Scientist: The surface this nanobody covers is a largely helical face of a phasin protein from Methylobacteriaceae, where charged side chains flank a hydrophobic patch.

The target sequence is: MSVETLRQQGADACRAYFAELGDDFTELTAAGRGDMVMMALTARAITSASEAVGIHDAANMQTFAEGFVKQANAEIQVLRGKLLITPTLNRCRTL

The starting nanobody is: DVQLQASGGGSVQAGGSLRLSCVASQNLSDDVLVGWYRQVPGSQRERVALILGEVTTYAGSVEGRFTISRDNAKNSIYLQMNNLKPEDSAVYYCRAVLRRSYWGQGTQVTVSS

Modelled complex:
Amino acid sequence: MSVETLRQQGADACRAYFAELGDDFTELTAAGRGDMVMMALTARAITSASEAVGIHDAANMQTFAEGFVKQANAEIQVLRGKLLITPTLNRCRTL
Amino acid sequence: DVQLQASGGGSVQAGGSLRLSCVASQNLSDDVLVGWYRQVPGSQRERVALILGEVTTYAGSVEGRFTISRDNAKNSIYLQMNNLKPEDSAVYYCRAVLRRSYWGQGTQVTVSS
Repeated sequence: MSVETLRQQGADACRAYFAELGDDFTELTAAGRGDMVMMALTARAITSASEAVGIHDAANMQTFAEGFVKQANAEIQVLRGKLLITPTLNRCRTL
Repeated sequence: DVQLQASGGGSVQAGGSLRLSCVASQNLSDDVLVGWYRQVPGSQRERVALILGEVTTYAGSVEGRFTISRDNAKNSIYLQMNNLKPEDSAVYYCRAVLRRSYWGQGTQVTVSS
């Protein structure tokens, strides 16, 4: 399995995780704790990597987790962008 | 895969308190998003409270009255509900999000005037 394919599998696992969370994750990001959410997502990436490739293959775990974390950062930036350009959501934090 | 067992519901008068518990069949680490949701018959299930790591968020209707917490050593998620109102009457469901969502079976909360 190529490094690029494995990195993409990490990104795909992240997309599936965000899809499962739906609008609930937007509420967590709106709480203004994006740095703490990213810390939790980084831990999630390691857990996801161990489930997918096993704990005994550190290089493959790292490659998978890097793909996951890169995708998580992209997802969070999109959510932050939505909050900034959607004044109703910004003004109404408890939607 | 993962089973969640919800408990602690019951009947109370308005102004009363209840503590809901949800026990998981395996360890839930801080990277697992967990939460409480509620549903009244004929309505969509609504988010009540979420916790991910140290980050919490609450529905506006319960903020200041409800507190979500977790005890990973006991594989448990809690919802402390204070100053209960009749509008809080619903079936409460716990949720844990791993590779997919796992839901508890629900526990009924009934608040009378």

Numbering runs sequentially along each chain, without an antibody scheme. How do the two meet?

Colleague: All structures and binding effects here are computed, not measured. The binder's Leu33 and CDR2 cover a patch that includes the target's Leu21, Leu28, Met36 and Ala40. Its Tyr37, Arg47, Arg95 and Ser101 face an acidic stripe of target residues Glu20, Asp24 and Glu27. This design is the current lead until a candidate beats it.

Scientist: What does the substitution D31F do in CDR1?

Colleague: Predicted binding is much weaker. The binder's Asp31 forms a salt bridge with the target's Arg44 and a hydrogen bond with Thr47. Phenylalanine can make neither and is bulkier, which may be why no reliable pose emerges.

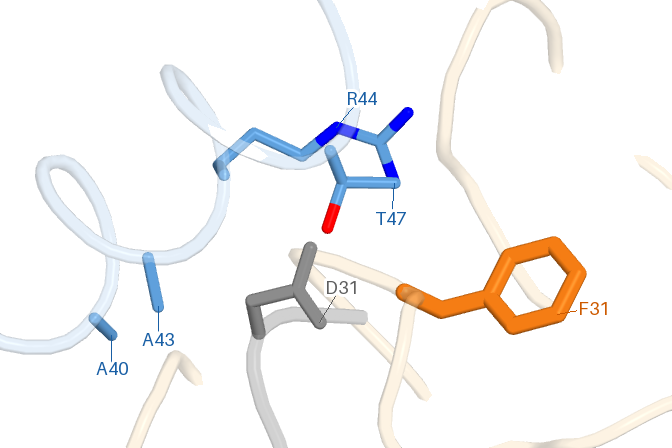
D31F overlaid on the lead's pose near target Ala43, Arg44 and Thr47, with the old side chain gray, the new orange and target residues blue. Only one of the repeated predictions is pictured each time, with dashes for its possible hydrogen bonds; the text follows the consensus of the predictions, so the two can differ.

Scientist: And L50R+V55H, both in CDR2?

Colleague: That candidate is a poorer predicted binder. Arg50 keeps leucine's contact with the target's Leu28 and adds salt bridges to Asp24 and Glu27. His55 trades valine's contacts with Leu28 and Arg33 for Met39, keeping Met36. The pose shifts, and the binder's Asp31 loses Arg44. New charge pairs evidently don't guarantee a gain.

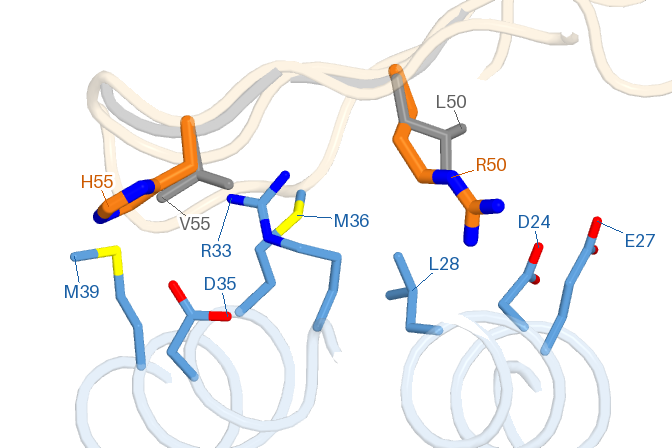
L50R+V55H near target Asp24, Glu27, Met36 and Met39, with the old binder overlaid on the new pose.

Scientist: What about L50F+S101F?

Colleague: It is predicted to impair binding severely, leaving no dependable pose. The binder's Leu50 rests against the target's Asp24 and Leu28, while Ser101 in CDR3 hydrogen-bonds to Glu20. Losing that hydroxyl could matter, but the two effects can't be separated.

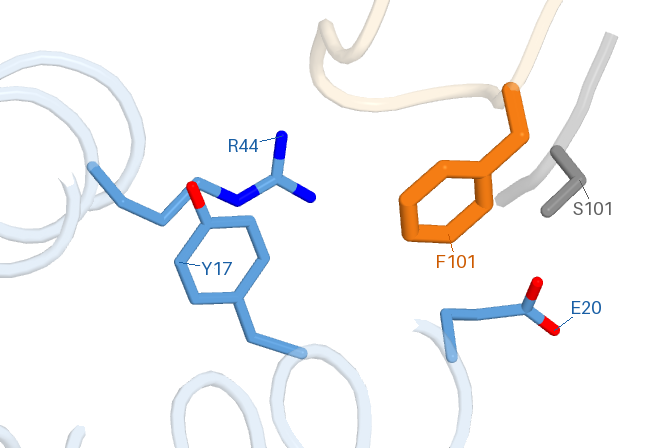
S101F near target Tyr17, Glu20 and Arg44.

Scientist: How does L52R fare in CDR2?

Colleague: It makes a far poorer predicted binder, with no trustworthy placement. Leu52 nestles against the target's Phe25, Leu28 and Ala40, where a long, charged side chain is probably costly to bury.

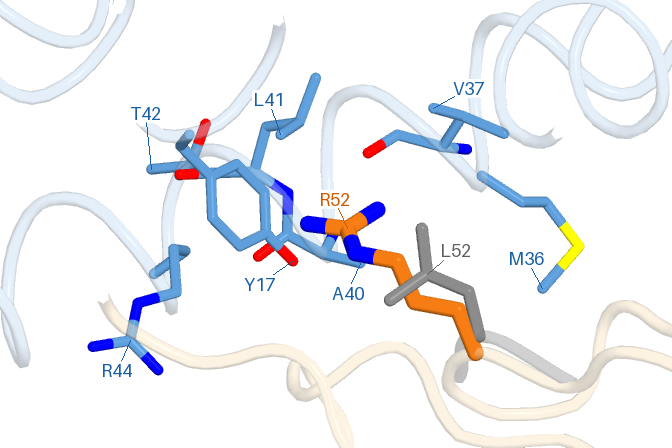
L52R overlaid on the lead's pose near target Met36, Val37 and Ala40.

Scientist: Suppose CDR2 gets smaller side chains, with L50G+E54D?

Colleague: Predicted binding is weaker. Gly50 gives up the target's Leu28 and only grazes Asp24, and the shorter Asp54 loosens glutamate's contact with Met36. The binder's Leu33 picks up Asp24, apparently too little to replace the lost packing.

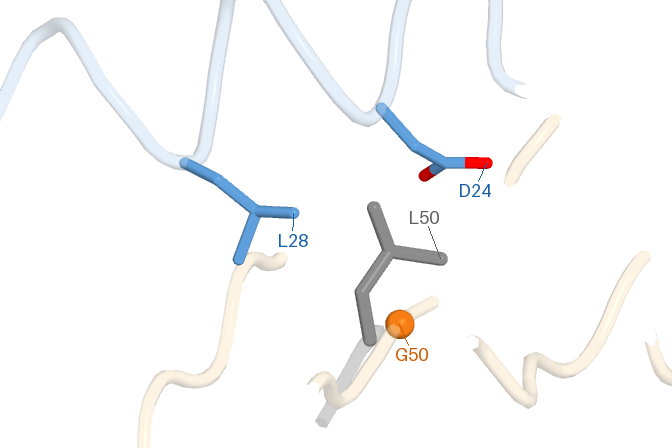
L50G near target Asp24 and Leu28.

Scientist: What happens with L50I+V55W+T56F+R99M?

Colleague: The set is predicted to weaken binding sharply, and the pose becomes uncertain. In the current lead, Leu50 and Val55 both lean on the target's Leu28, while Thr56 and CDR3's Arg99 are peripheral. Adjacent aromatics might crowd CDR2, though no single substitution can be blamed.

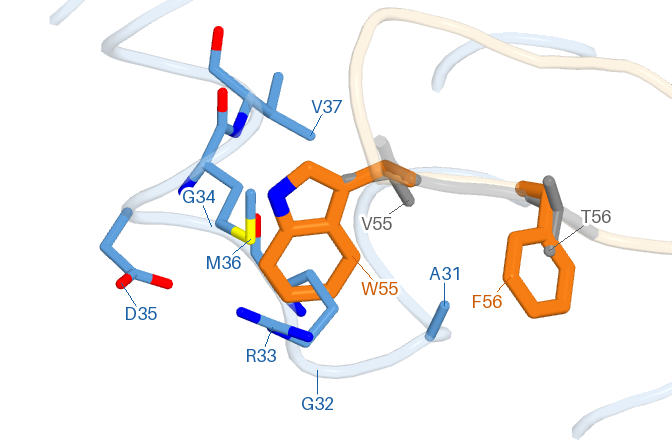
V55W and T56F overlaid on the lead's pose near target Ala31, Arg33 and Met36.

Scientist: And D31M+L52Y+T57P+R95F, across all three loops?

Colleague: Predicted binding is far weaker, without a credible pose. The candidate removes Asp31's salt bridge to the target's Arg44 and Arg95's to Glu20 and Asp24. It also enlarges Leu52 and puts a rigid proline where Thr57 meets Glu27 and Leu28. Any of these could contribute.

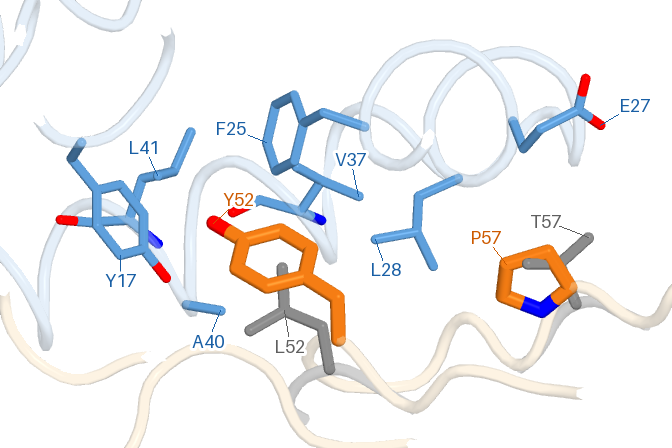
L52Y and T57P overlaid on the lead's pose near target Phe25, Glu27, Leu28 and Ala40.

Scientist: How about D31N+L98R+R99L+S101K?

Colleague: This is a much poorer predicted binder, and its placement is unresolved. Binder position 31 loses its charge, and Ser101 loses the hydroxyl facing the target's Glu20. CDR3's Leu98 and Arg99 only skim Arg44, so moving the arginine to 98 might add repulsion, but that is conjecture.

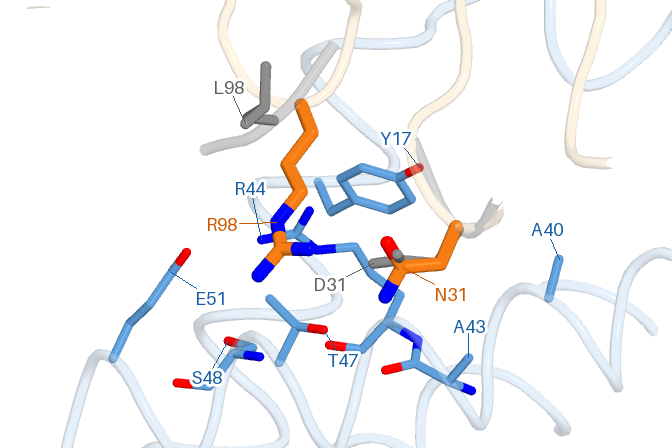
D31N and L98R overlaid on the lead's pose near target Arg44, Thr47 and Glu51.

Scientist: What comes of V55N+R99H?

Colleague: Predicted binding is much stronger, and this becomes the current lead. The pose shifts: Asn55 meets the target's Met39 in place of valine's Leu28, Arg33 and Met36. The binder's Leu52 also reaches Met39, Thr57 gains Met36, and Thr56's backbone hydrogen-bonds to Arg33. His99 stays peripheral but carries less positive charge near the target's Arg44. Asp31's salt bridge disappears, so the reseated CDR2 may outweigh it, though neither substitution earns sole credit.

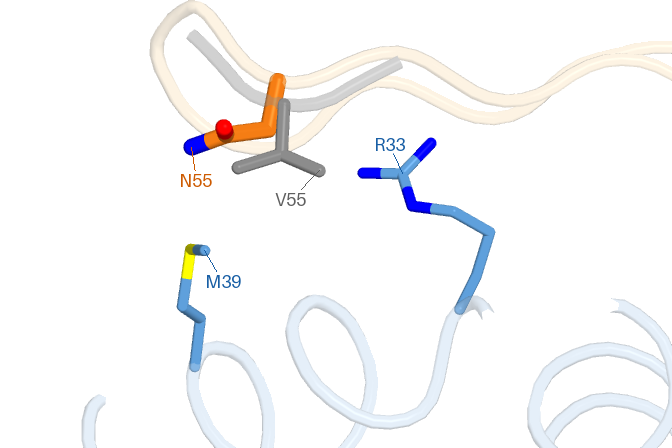
V55N near target Arg33 and Met39, with the old binder overlaid on the new pose.

Scientist: From there, what does N55M+L98K+R100K+S101G do?

Colleague: It is predicted to impair binding heavily. Met55 moves to the target's Met36 and Val37, and as the pose shifts, the binder's Leu52 loses Met39 and Thr57 loses Met36. In CDR3, Lys98 remains marginal, Lys100 settles against Glu20, and Gly101 bonds to it only through the backbone. Asp31 regains Arg44, but undoing the CDR2 arrangement seems to cost more.

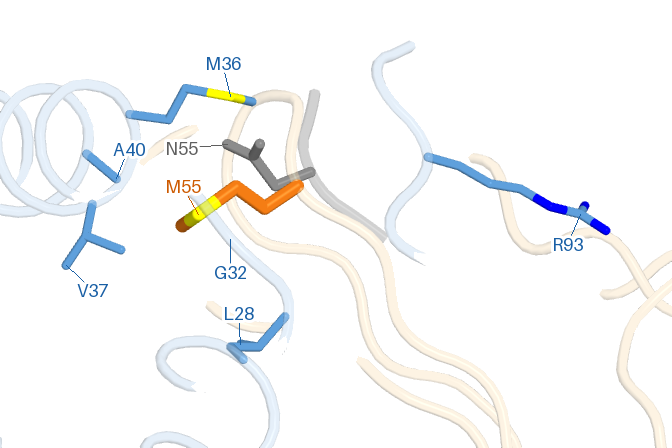
N55M near target Met36 and Val37, with the old binder overlaid on the new pose.

Scientist: And L98I alone?

Colleague: Predicted binding is far weaker. Leu98 hardly touches the target, whereas Ile98 makes a backbone hydrogen bond to Arg44. The binder's Asp31 gains a bond to Thr47, while Val97 loses Glu20. Branching near the backbone may distort CDR3, but the contacts don't explain so large a drop.

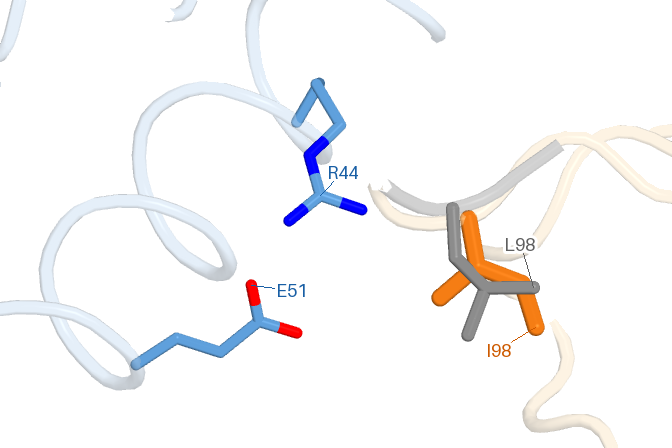
L98I near target Arg44 and Glu51.

Scientist: What about L33S+R95H?

Colleague: The pair is predicted to weaken binding greatly, and no convincing pose remains. Serine removes CDR1's hydrophobic cover over the target's Leu21. Histidine, shorter and mostly neutral, is unlikely to reproduce Arg95's salt bridges with Glu20 and Asp24.

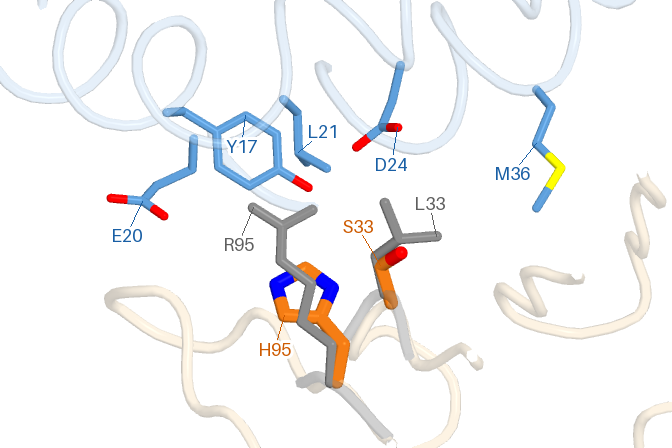
L33S and R95H overlaid on the lead's pose near target Glu20, Leu21 and Asp24.

Scientist: How does L98T+S101V compare?

Colleague: It is a much poorer predicted binder. Thr98, branched like isoleucine, makes the same backbone bond to the target's Arg44. Val101 touches Glu20 without serine's hydrogen bond, and the binder's Arg95 loses its salt bridge to that glutamate while Val97 loses its packing there. The loosened grip on Glu20 is a plausible cause.

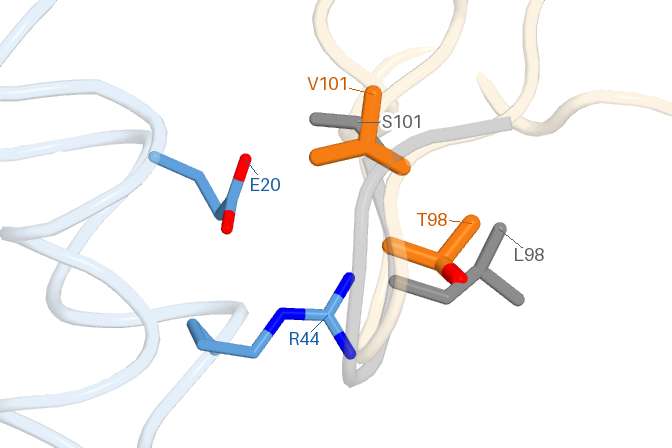
L98T and S101V near target Glu20 and Arg44.

Scientist: What is the effect of R100Y in CDR3?

Colleague: Predicted binding is weaker. Both side chains merely brush the target's Glu20, so direct contacts offer no explanation. Arginine may supply a longer-range attraction to the acidic stripe.

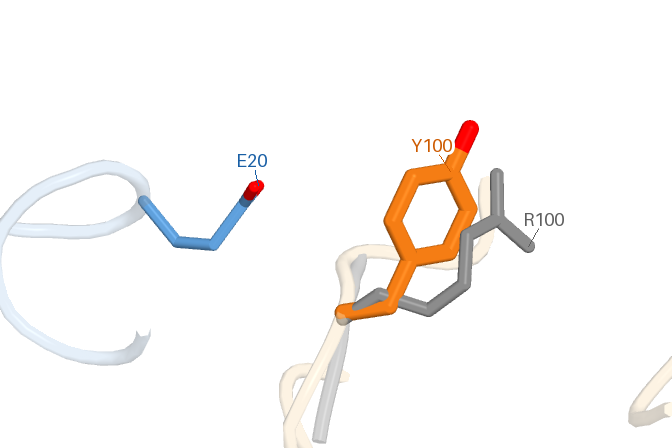
R100Y near target Glu20.

Scientist: And L98R+H99R?

Colleague: Together they are predicted to impair binding substantially. Both formerly peripheral positions now form salt bridges with the target's Glu51, but Arg98 sits close to the like-charged Arg44. The pose shifts, and CDR2 loses its packing on Met39 and Thr57's contact with Met36. Repulsion and displacement probably outweigh the added charge pairs.

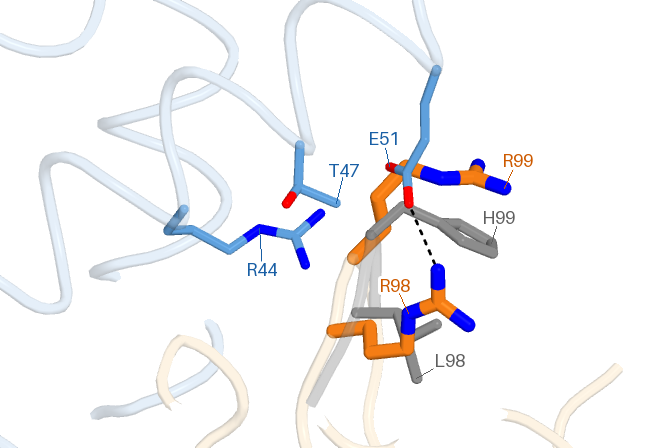
L98R+H99R near target Arg44, Thr47 and Glu51.

Scientist: What does H99E do?

Colleague: It is predicted to strengthen binding, and becomes the current lead. Like histidine, Glu99 only grazes the target's Ala16 and Arg44. No salt bridge appears, so my inference is that negative charge near Arg44 helps from a distance.

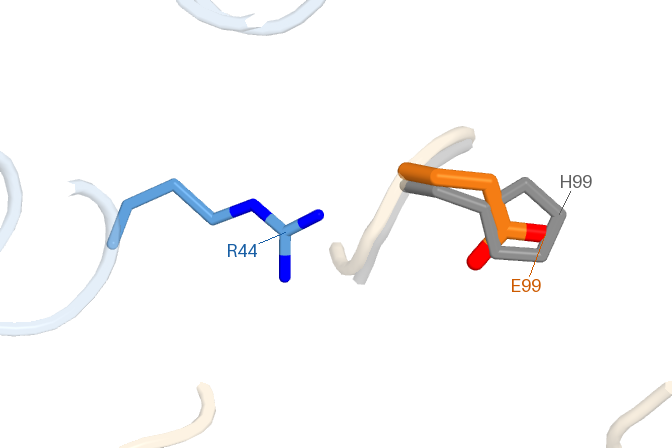
H99E near target Arg44.

Scientist: How about L52F on that design?

Colleague: Predicted binding is much weaker. Phe52 keeps leucine's contacts with the target's Met39 and Ala40 and extends to Ala43, which the binder's Asp31 loses while gaining a bond to Thr47. The ring may be too bulky here, even though it touches more.

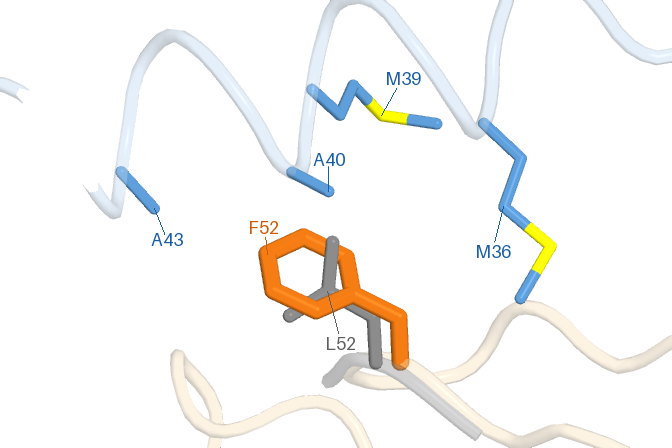
L52F near target Met39, Ala40 and Ala43.

Scientist: And D31N+V34L+L50F+T57S?

Colleague: That is a better predicted binder, and takes over as the current lead. Where Leu50 had only glancing contact in this pose, Phe50 packs against the target's Asp24, Leu28 and Met36. The smaller Ser57 eases away from Leu28 and Met36, perhaps making room. Asn31 keeps aspartate's packing on Ala43 and Thr47, and CDR1's position 34 makes no steady contact either way. No substitution is isolated, and both L50F and D31N appeared in losing candidates, so context probably matters.

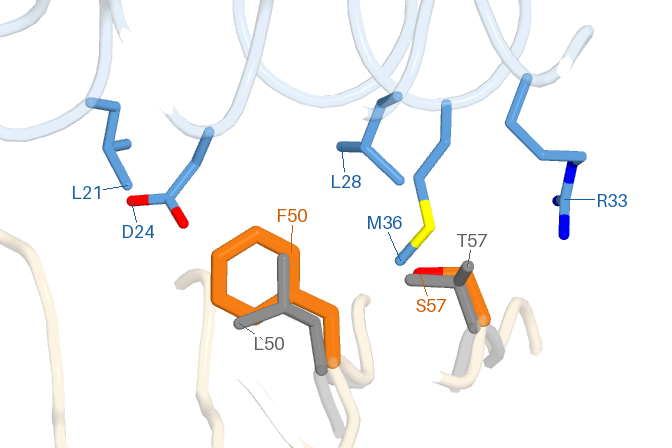
L50F and T57S near target Asp24, Leu28 and Met36.

Scientist: Which design is best overall?

Colleague: That one, which carries D31N+V34L+L50F+V55N+T57S+R99E relative to the start. Its predicted binding is far stronger, and its interface is modelled with confidence.

Its sequence is: DVQLQASGGGSVQAGGSLRLSCVASQNLSDNVLLGWYRQVPGSQRERVAFILGENTSYAGSVEGRFTISRDNAKNSIYLQMNNLKPEDSAVYYCRAVLERSYWGQGTQVTVSS

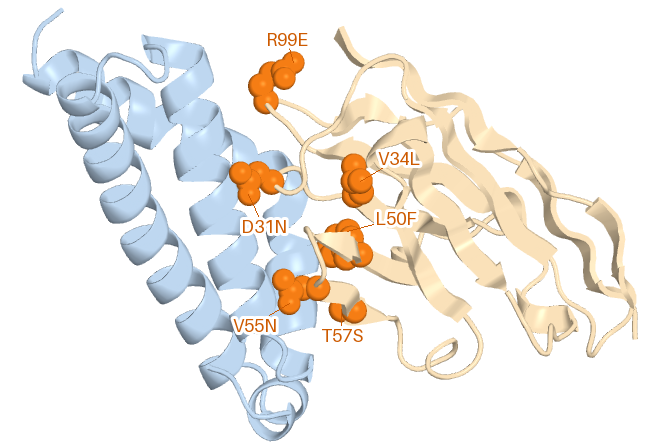
The final complex, with the target pale blue, the binder pale orange and side chains that differ from the start as orange spheres.

Scientist: So what does this target want from a binder?

Colleague: The predictions favor positive and hydrogen-bonding partners along its acidic stripe: the binder's Arg95 for Glu20 and Asp24, Ser101 for Glu20, Tyr37 for Asp24 and Arg47 for Glu27. Beside these, they favor fitted hydrophobic cover, with the binder's Leu33 and Val97 on Leu21, Phe50 on Leu28 and Met36, and Leu52 on Met39 and Ala40. The favored CDR2 pose also puts Asn55 on the target's Met39 and Thr56's backbone against Arg33.

At the edges, the predictions prefer a small polar residue at binder position 31, leucine at 98, glutamate at 99 and arginine at 100. They argue against bulk or charge at 52, phenylalanine at 31, branching near the backbone at 98, and extra positive charge near the target's Arg44. They also discourage adding salt bridges at the expense of CDR2's seat on the target's methionines.